# A nanobody against a START-like domain-containing protein

The target was a START-like domain-containing protein from Bacteroidales.

Target sequence: MAKTQFKIEYDMQGVPVTLLWQYIFMPHGLEQWFADEVRQDGKTFTFIWDDVPQQAALVSVRSGVYARFHWKDDGRERTFFEMRILVSELTDNKTLQITDFADSPGDVPESKDMWNQSIAALKRRLGL

Starting nanobody, numbered sequentially along the chain: EVQLVESGGGLVQAGGSLRLSCVASGITLEDRYLAWYRQPPGNERDWVATIFVSYTHYADSVKGRFTVSRDNAKNTLYLQMNSLEPEDTATYYCWDAELDIWGQGTLVTVSS

In silico complex, binder last:
């Protein structure tokens, strides 16, 4: 069953790239907004919510630019979630772009609502 | 042609200090997400420390004793190890997340 890809962009104006990267990739940063606890062993990340762990493989990364993860429970599906920092060369405006997959097109609004809530927490941590 | 090469390991008495180096060729280490790992004899690999720009993070077992740093001019990652304990005995590896490459490792032996 093919899952549905979607993207969301969030304004991060005024946030330095290195600080934003710390929050969206480093385990201590991710623990501030994304998950209750985050552990990393090389390319294996373990995210813990309510004492329930979920593992993801870091599929690719470019430091300060993007990180792409594949949930191990998705098996051989070509799914991922990605956090990407977009910086305007002209204005230095920062945007956080999330790419993720929903089970079906009908599930996309709920998935976006979940991201909106998580990003609201991130913005509070950044003082936005 | 990208390589990471660790050095600085050796035999040291408990309570002593060592500084490990990881010299990179084929890539520039500036602004990269880099880490030190260690593998004790007969055991699984353990994470030790991570650095990204000025952000550092340490395993609880080494916090306060180990310091990770990077010299961009020398393209070298360092691990300063103080107050060494026999439990720190391991082969130490540096790792670059972007390319998923590891060095060959450098052995540290801490004797009682």
């Amino acid at each position: 069953m093919a899952k549905t890809q979607f993207k969301i962009e969030y304004d991060m104006q005024g946030v330095p790239v290195t600080l934003l990267w710390q929050y969206i990739f480093m385990p201590h940063g991710l623990e501030q907004w994304f998950a209750d606890e985050v552990r990393q062993d090389g390319k294996t990340f373990t995210f813990i919510w309510d004492d329930v762990p979920q593992q993801a493989a870091l599929v690719s990364v470019r430091s300060g630019v993007y990180a792409r993860f594949h949930w191990k429970d998705d098996g051989r599906e070509r799914t991922f979630f990605e956090m990407r920092i977009l910086v305007s060369e002209l204005t230095d405006n920062k945007t956080l772009q999330i790419t993720d997959f929903a089970d079906s097109p009908g599930d996309v609004p709920e998935s976006k609502d979940m991201w909106n809530q998580s990003i609201a927490a991130l913005k509070r941590r950044l003082g936005l | 042609e990208v390589q990471l090469v660790e050095s600085g390991g050796g035999l040291v008495q408990a309570g002593g200090s060592l500084r490990l180096s990881c010299v990179a060729s084929g890539i520039t280490l500036e602004d990269r997400y880099l880490a030190w790992y260690r593998q004790p004899p007969g055991n699984e690999r353990d994470w030790v420390a991570t650095i990204f720009v000025s952000y550092t993070h340490y395993a609880d077992s080494v916090k306060g004793r180990f310091t990770v740093s990077r010299d961009n001019a020398k393209n070298t990652l360092y691990l300063q190890m103080n107050s060494l304990e026999p439990e720190d005995t391991a082969t130490y590896y540096c790792w670059d997340a972007e390319l998923d490459i590891w060095g060959q490792g450098t052995l540290v032996t801490v004797s009682s």

All structures and binding effects described here came from computation rather than measurement.

## H57R

The first variant replaced H57 in the binder's CDR2, which lay against target H28, with arginine. Predicted binding was greatly reduced, and the starting design remained the incumbent. No reliable pose emerged; a long, positively charged side chain may have been a poor substitute for a compact ring.

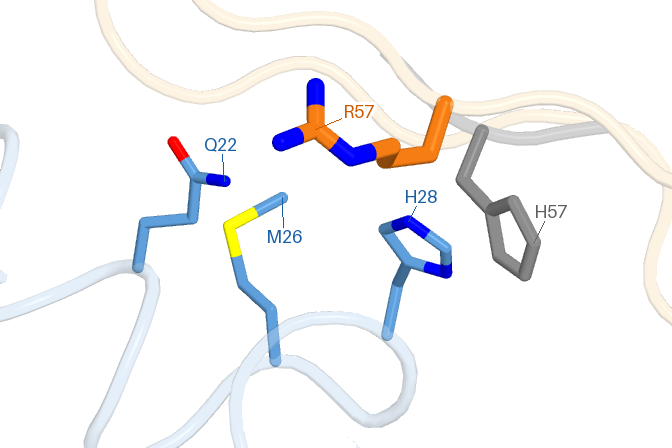
H57R near target Q22, M26 and H28, with the old side chain gray, the new one orange and target residues blue. Only one of the repeated predictions is pictured each time, with dashes for its possible hydrogen bonds; the discussion ignores those that don't recur across predictions.

## Y33F

Y33 in CDR1 touched target F25, M26 and Q40, hydrogen-bonding to Q40 and, through its own backbone, to S63. Changing it to phenylalanine was predicted to be harmful. Every listed interaction survived except the bond to Q40, suggesting that the hydroxyl was useful in this design.

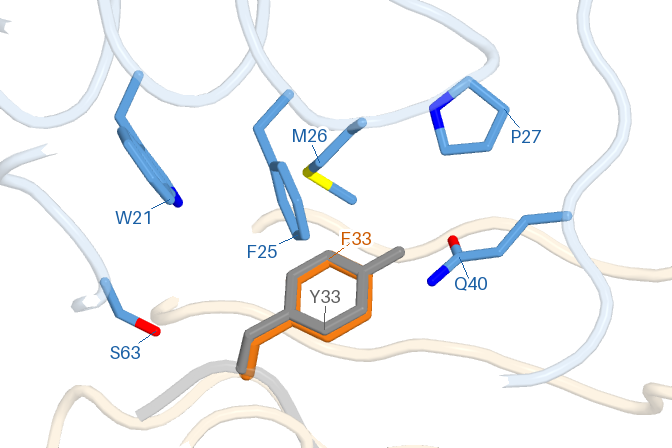
Y33F with target W21, F25, M26, P27, Q40 and S63.

## D100E

D100 in CDR3 formed a salt bridge with target K43. Glutamate, which carries the same charge one carbon farther out, greatly reduced predicted binding. The complex could not be modelled with confidence, and charge alone evidently did not suffice.

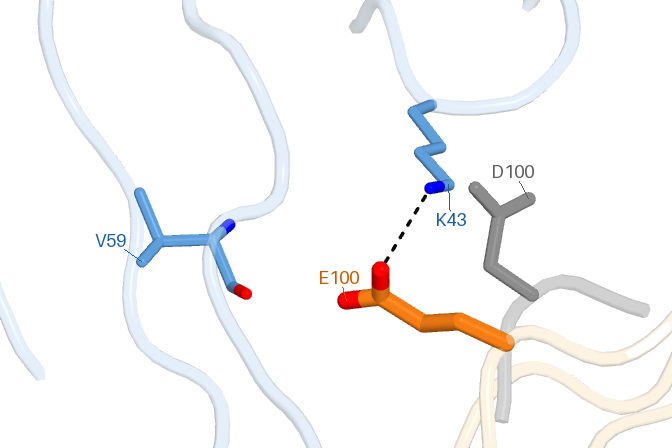
D100E beside target K43 and V59.

## E98F

Phenylalanine replaced E98, a CDR3 residue resting against the target's strand residues V61 and R62. The mutation was predicted to be very harmful and left the pose uncertain. An acid plausibly suited the neighborhood of R62 better than a bulky, uncharged ring.

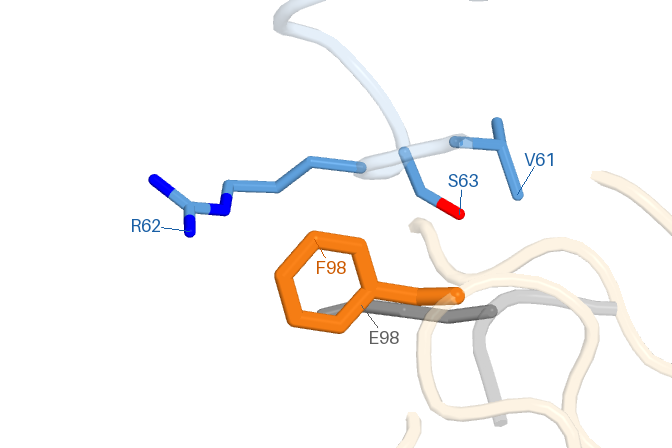
E98F with target V61, R62 and S63.

## Y55W

Y55 in CDR2 contacted T18 and Q22 on a target helix, along with M26. With tryptophan there, predicted binding fell sharply. No dependable structure showed why, although the double ring may have been too large.

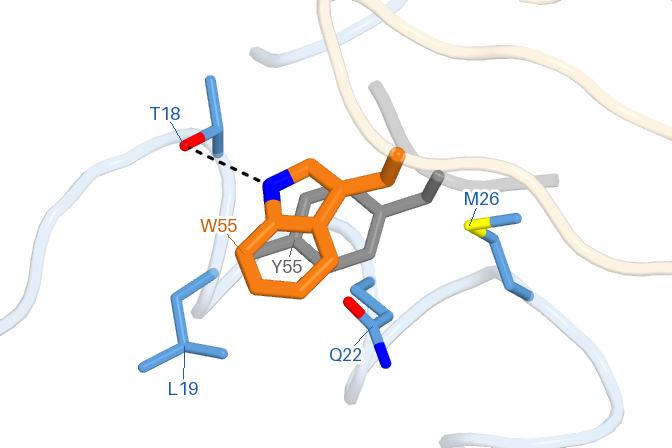
Y55W near target T18, L19, Q22 and M26.

## D100N

This variant exchanged D100, the partner of target K43, for its neutral amide counterpart. Asparagine was predicted to be very harmful and gave no trustworthy pose. Taken with the glutamate result, this suggested that both the charge and the short reach of aspartate mattered.

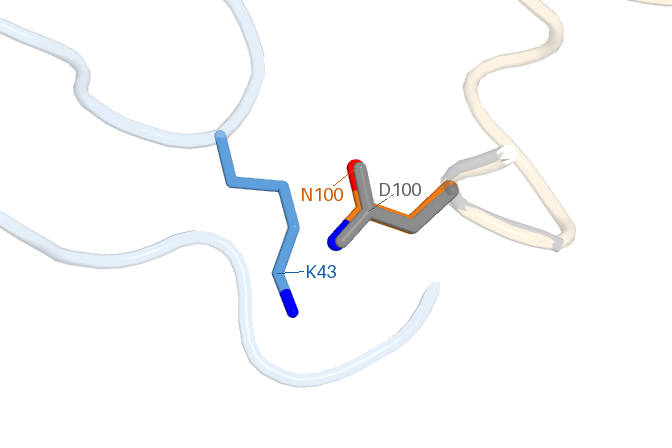
D100N, laid onto the earlier design's pose, beside target K43.

## F52W

F52 in CDR2 sat among target T18, W21, M26 and S63. Enlarging it to tryptophan improved predicted binding, and the variant became the incumbent.

W52 kept T18, W21 and S63 and reached G64, while neither it nor binder Y55 now touched M26. Hydrogen bonds shifted too: binder Y37 gained one to the backbone of target Q40, Y55 to T18, and E98 to the backbone of S63, whereas Y33 lost its bonds to Q40 and S63. The broader ring probably fitted better between helix and loop, though the rearrangement may have contributed.

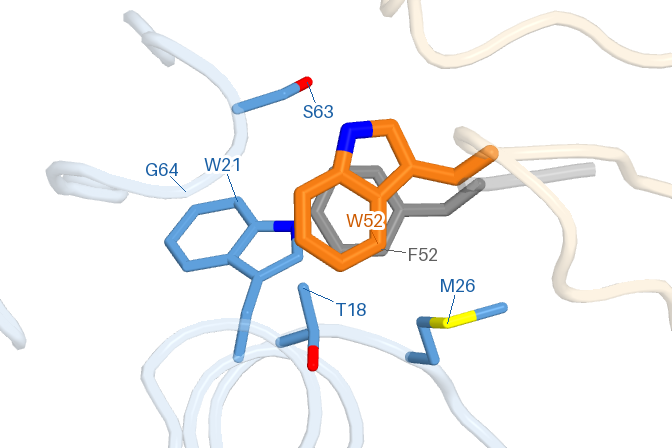
F52W among target T18, W21, M26, S63 and G64.

## H57R with W52 present

Arginine was tried again at binder position 57, where histidine still touched target H28. Predicted binding was again greatly reduced, with no credible pose. The new tryptophan had apparently done nothing to make this site more tolerant of arginine.

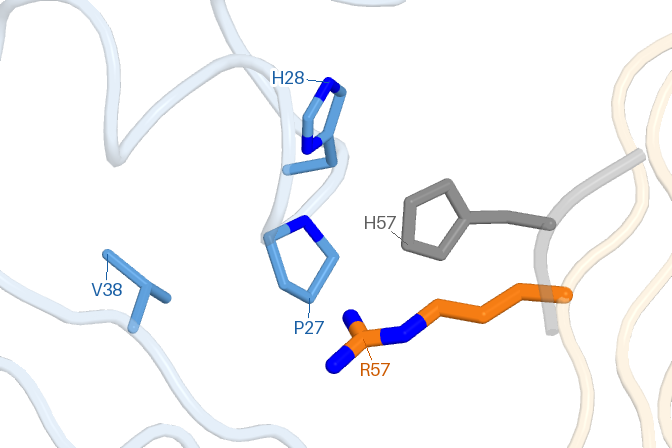
H57R with target P27, H28 and V38.

## Y55R

In the incumbent, Y55 touched target T18 and Q22 and hydrogen-bonded to T18. Its replacement by arginine was predicted to be very harmful. The binder could not be placed reliably; as with tryptophan, size may have been the difficulty, perhaps compounded by charge.

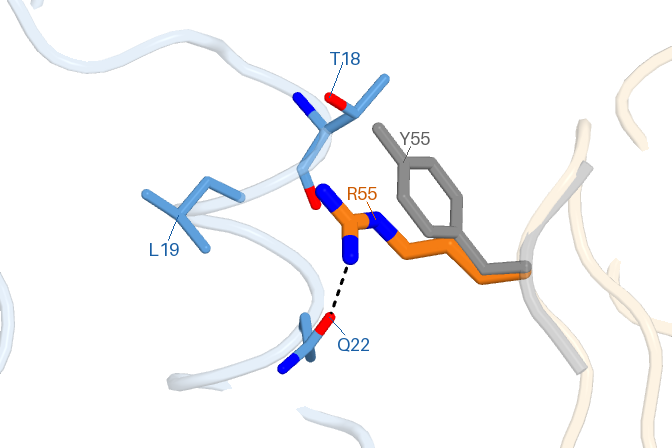
Y55R near target T18, L19 and Q22.

## W95T

W95 in CDR3 lay over G42 in a target loop. Substituting the much smaller threonine caused a large drop in predicted binding and left the pose unresolved. Glycine exposes backbone that a flat ring can cover, and threonine probably could not supply that surface. The tryptophan may also have supported the binder's own fold.

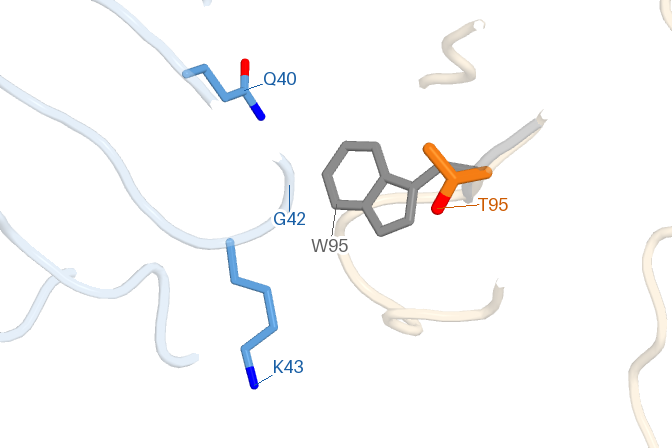
W95T, laid onto the earlier design's pose, with target Q40, G42 and K43.

## A97L

A97 in CDR3 only grazed target V61. Leucine in its place was predicted to be very helpful, and the new incumbent carried both W52 and L97.

The longer side chain met target F25 as well as V61. Next door, binder E98 lost contact with V61 but added a hydrogen bond to S63. Leucine most likely filled a hydrophobic space that alanine had left empty, shielding nonpolar surface from water.

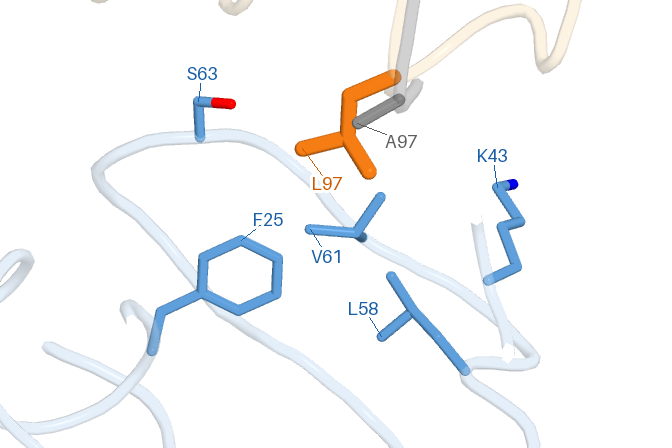
A97L among target F25, K43, L58, V61 and S63.

## Y33N

Binder Y33, now touching target F25 and M26, was changed to asparagine. Predicted binding was reduced. N33 hydrogen-bonded to target S63, and binder W95 picked up K43, but the contacts of position 33 with F25 and M26 disappeared. The new interactions apparently did not repay the loss of a ring against two nonpolar side chains.

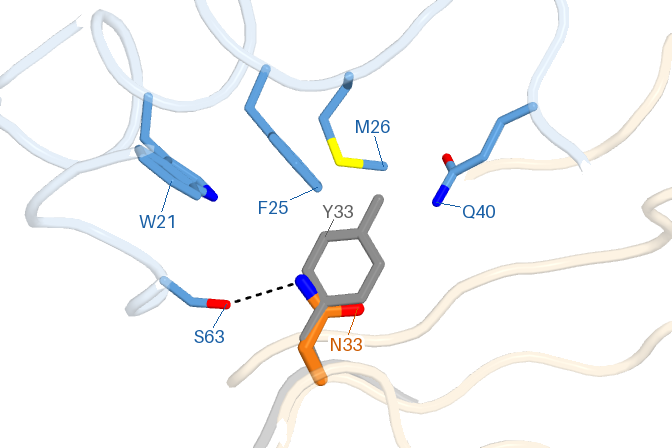
Y33N with target W21, F25, M26, Q40 and S63.

## T50K

T50 in CDR2 rested against target M26. Mutation to lysine was predicted to be very harmful. K50 gave up M26 and formed a hydrogen bond to target Q40, which probably could not offset the cost of bringing a charge into a partly nonpolar region.

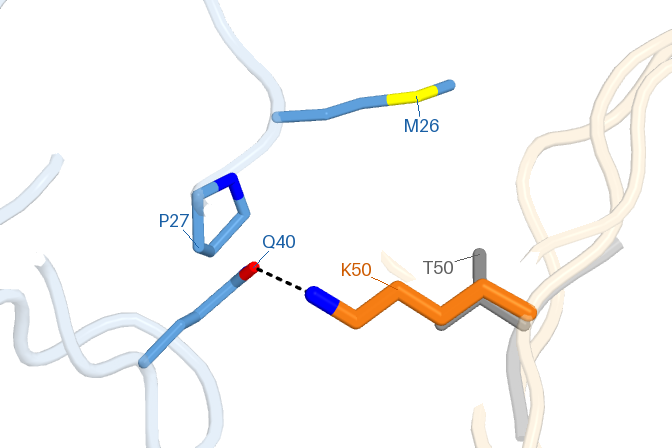
T50K near target M26, P27 and Q40.

## Y55N

Asparagine replaced binder Y55, which still touched target Q22 and hydrogen-bonded to T18. The mutation was predicted to be harmless, with no clear gain, so the incumbent stayed. N55 merely brushed those two residues, while framework R45 made closer contact with target D41. The tyrosine's ring and hydrogen bond therefore seemed to offer little net benefit.

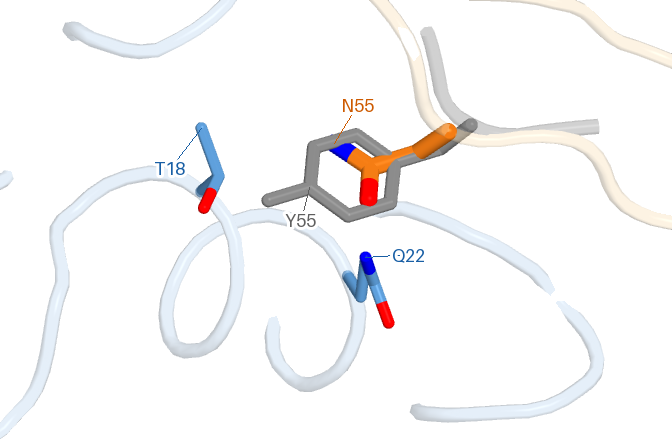
Y55N beside target T18 and Q22.

## V53P

V53 in CDR2 had no persistent contact with the target in the incumbent. Proline there reduced predicted binding. It made no lasting contact either, but nearby Y55 lost its hydrogen bond to target T18 and gained contact with M26. Since asparagine at 55 had shown that bond to be dispensable, the likelier cause was proline's constraint on the loop backbone.

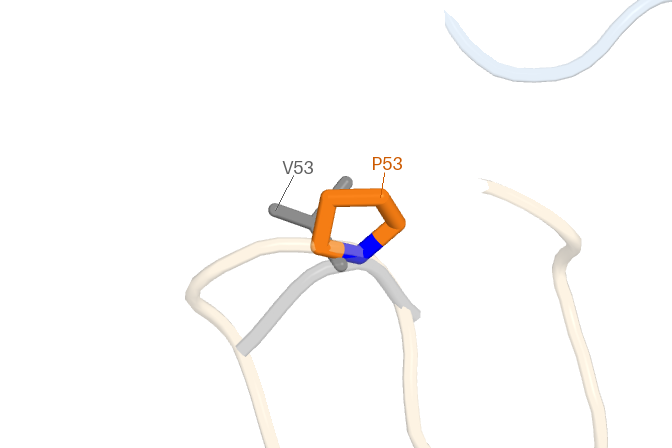
V53P, with no target residue close enough to be drawn.

## Y55L

Binder Y55, with its contacts to target T18 and Q22, was next changed to leucine. This was predicted to be helpful, and L55 joined W52 and L97 in the incumbent.

Leucine touched only Q22 and made no hydrogen bond, so the contacts alone did not explain the gain. A medium-sized nonpolar group may have fitted the helix surface more comfortably than tyrosine, tryptophan or arginine, while covering it better than asparagine.

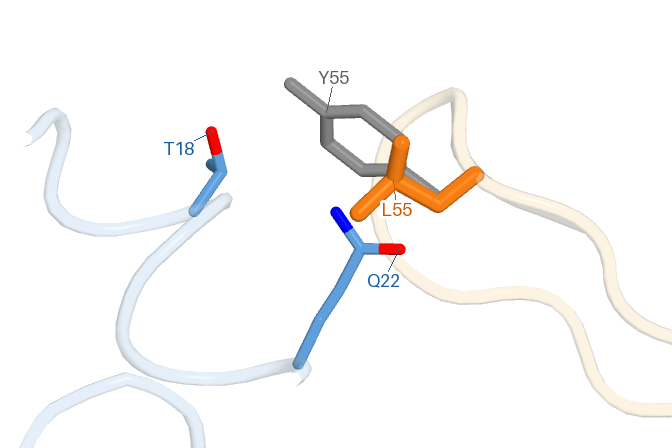
Y55L beside target T18 and Q22.

## L97I

L97, lying against target F25 and V61, was exchanged for its isomer isoleucine. Predicted binding was greatly reduced. I97 kept both partners and added L58; binder W95 also reached K43, and E98 regained V61. However, framework Y37 lost its hydrogen bond to the backbone of target Q40. Branching next to the backbone may have shifted CDR3 and its neighbors, giving more contacts but a poorer fit.

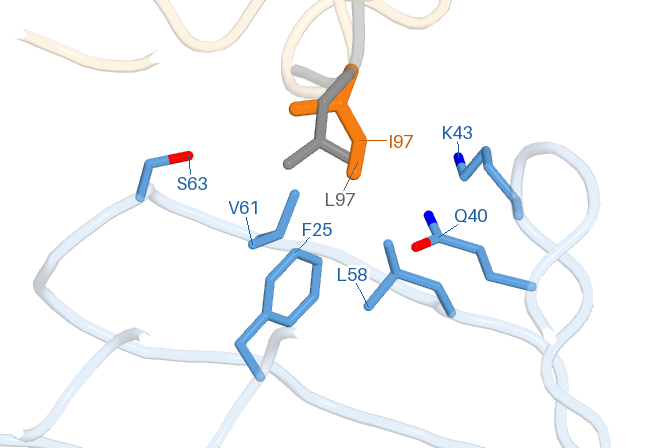
L97I among target F25, Q40, K43, L58, V61 and S63.

## H57Y

By this stage, binder H57 touched target M26 and H28 and hydrogen-bonded to Q22 and H28. Tyrosine left predicted binding essentially unchanged, and the incumbent was retained.

Y57 lay against Q22 and M26 without either hydrogen bond. Binder L55 moved from Q22 to T18, W52 lost a contact with M26 that it had recovered, Y33 touched S63, and R45 pressed against D41. These exchanges apparently balanced, suggesting that the site accepted another ring where it had not accepted arginine.

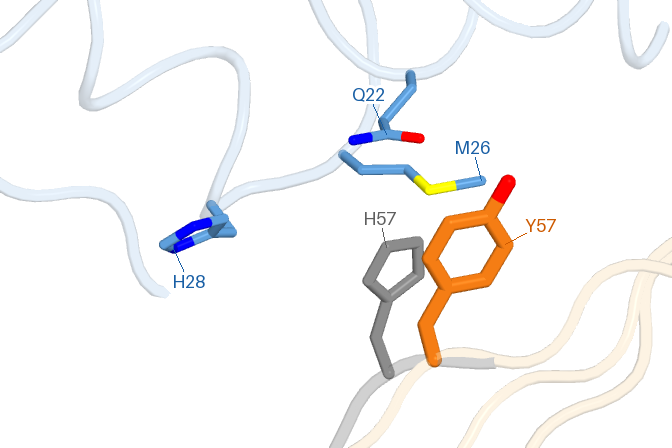
H57Y with target Q22, M26 and H28.

## The resulting design

The best design carried F52W, A97L and Y55L. Its predicted binding was greatly improved over the start, and its interface was modelled with confidence.

Final sequence: EVQLVESGGGLVQAGGSLRLSCVASGITLEDRYLAWYRQPPGNERDWVATIWVSLTHYADSVKGRFTVSRDNAKNTLYLQMNSLEPEDTATYYCWDLELDIWGQGTLVTVSS

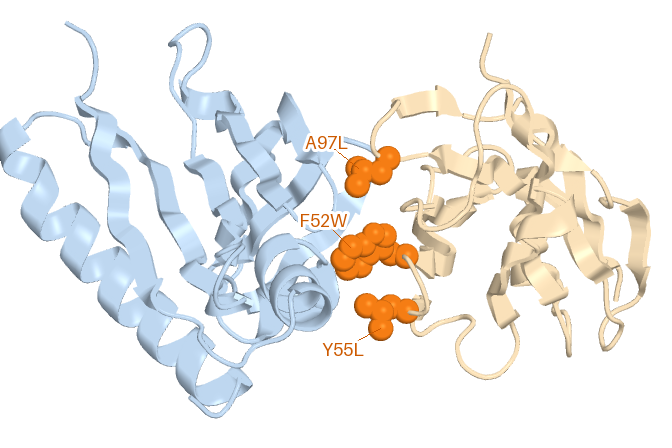
The whole final complex, with the target pale blue, the binder pale orange and side chains that differ from the start as orange spheres.

## What the target wants from a binder

The predictions favored well-fitted nonpolar side chains around the target's helix and neighboring loop and strand. Binder position 97 gained most, with leucine against F25 and V61; alanine seemed too small and isoleucine poorly shaped. Position 52 favored tryptophan, spanning T18, W21, M26, S63 and G64, and position 55 favored leucine against Q22. Tyrosine was the best residue tried at 33, over F25 and M26, while 57 accepted histidine or tyrosine.

Around target residues 40 to 43, the modelled interface relied on framework as well as CDR3. Binder W95 and W102 covered G42, Y37 hydrogen-bonded to the backbone of Q40 and G42, and R45 formed a salt bridge with D41. The predictions also favored keeping E98 beside target R62 and S63, and D100 beside K43, although the latter pair no longer formed a salt bridge in the final model.

They disfavored long positive side chains at binder positions 50, 55 and 57, tryptophan at 55, proline at 53, threonine at 95, phenylalanine at 98, and even conservative replacements of D100. Across these variants, the size and shape of a side chain were better guides to predicted binding than the number of contacts it made.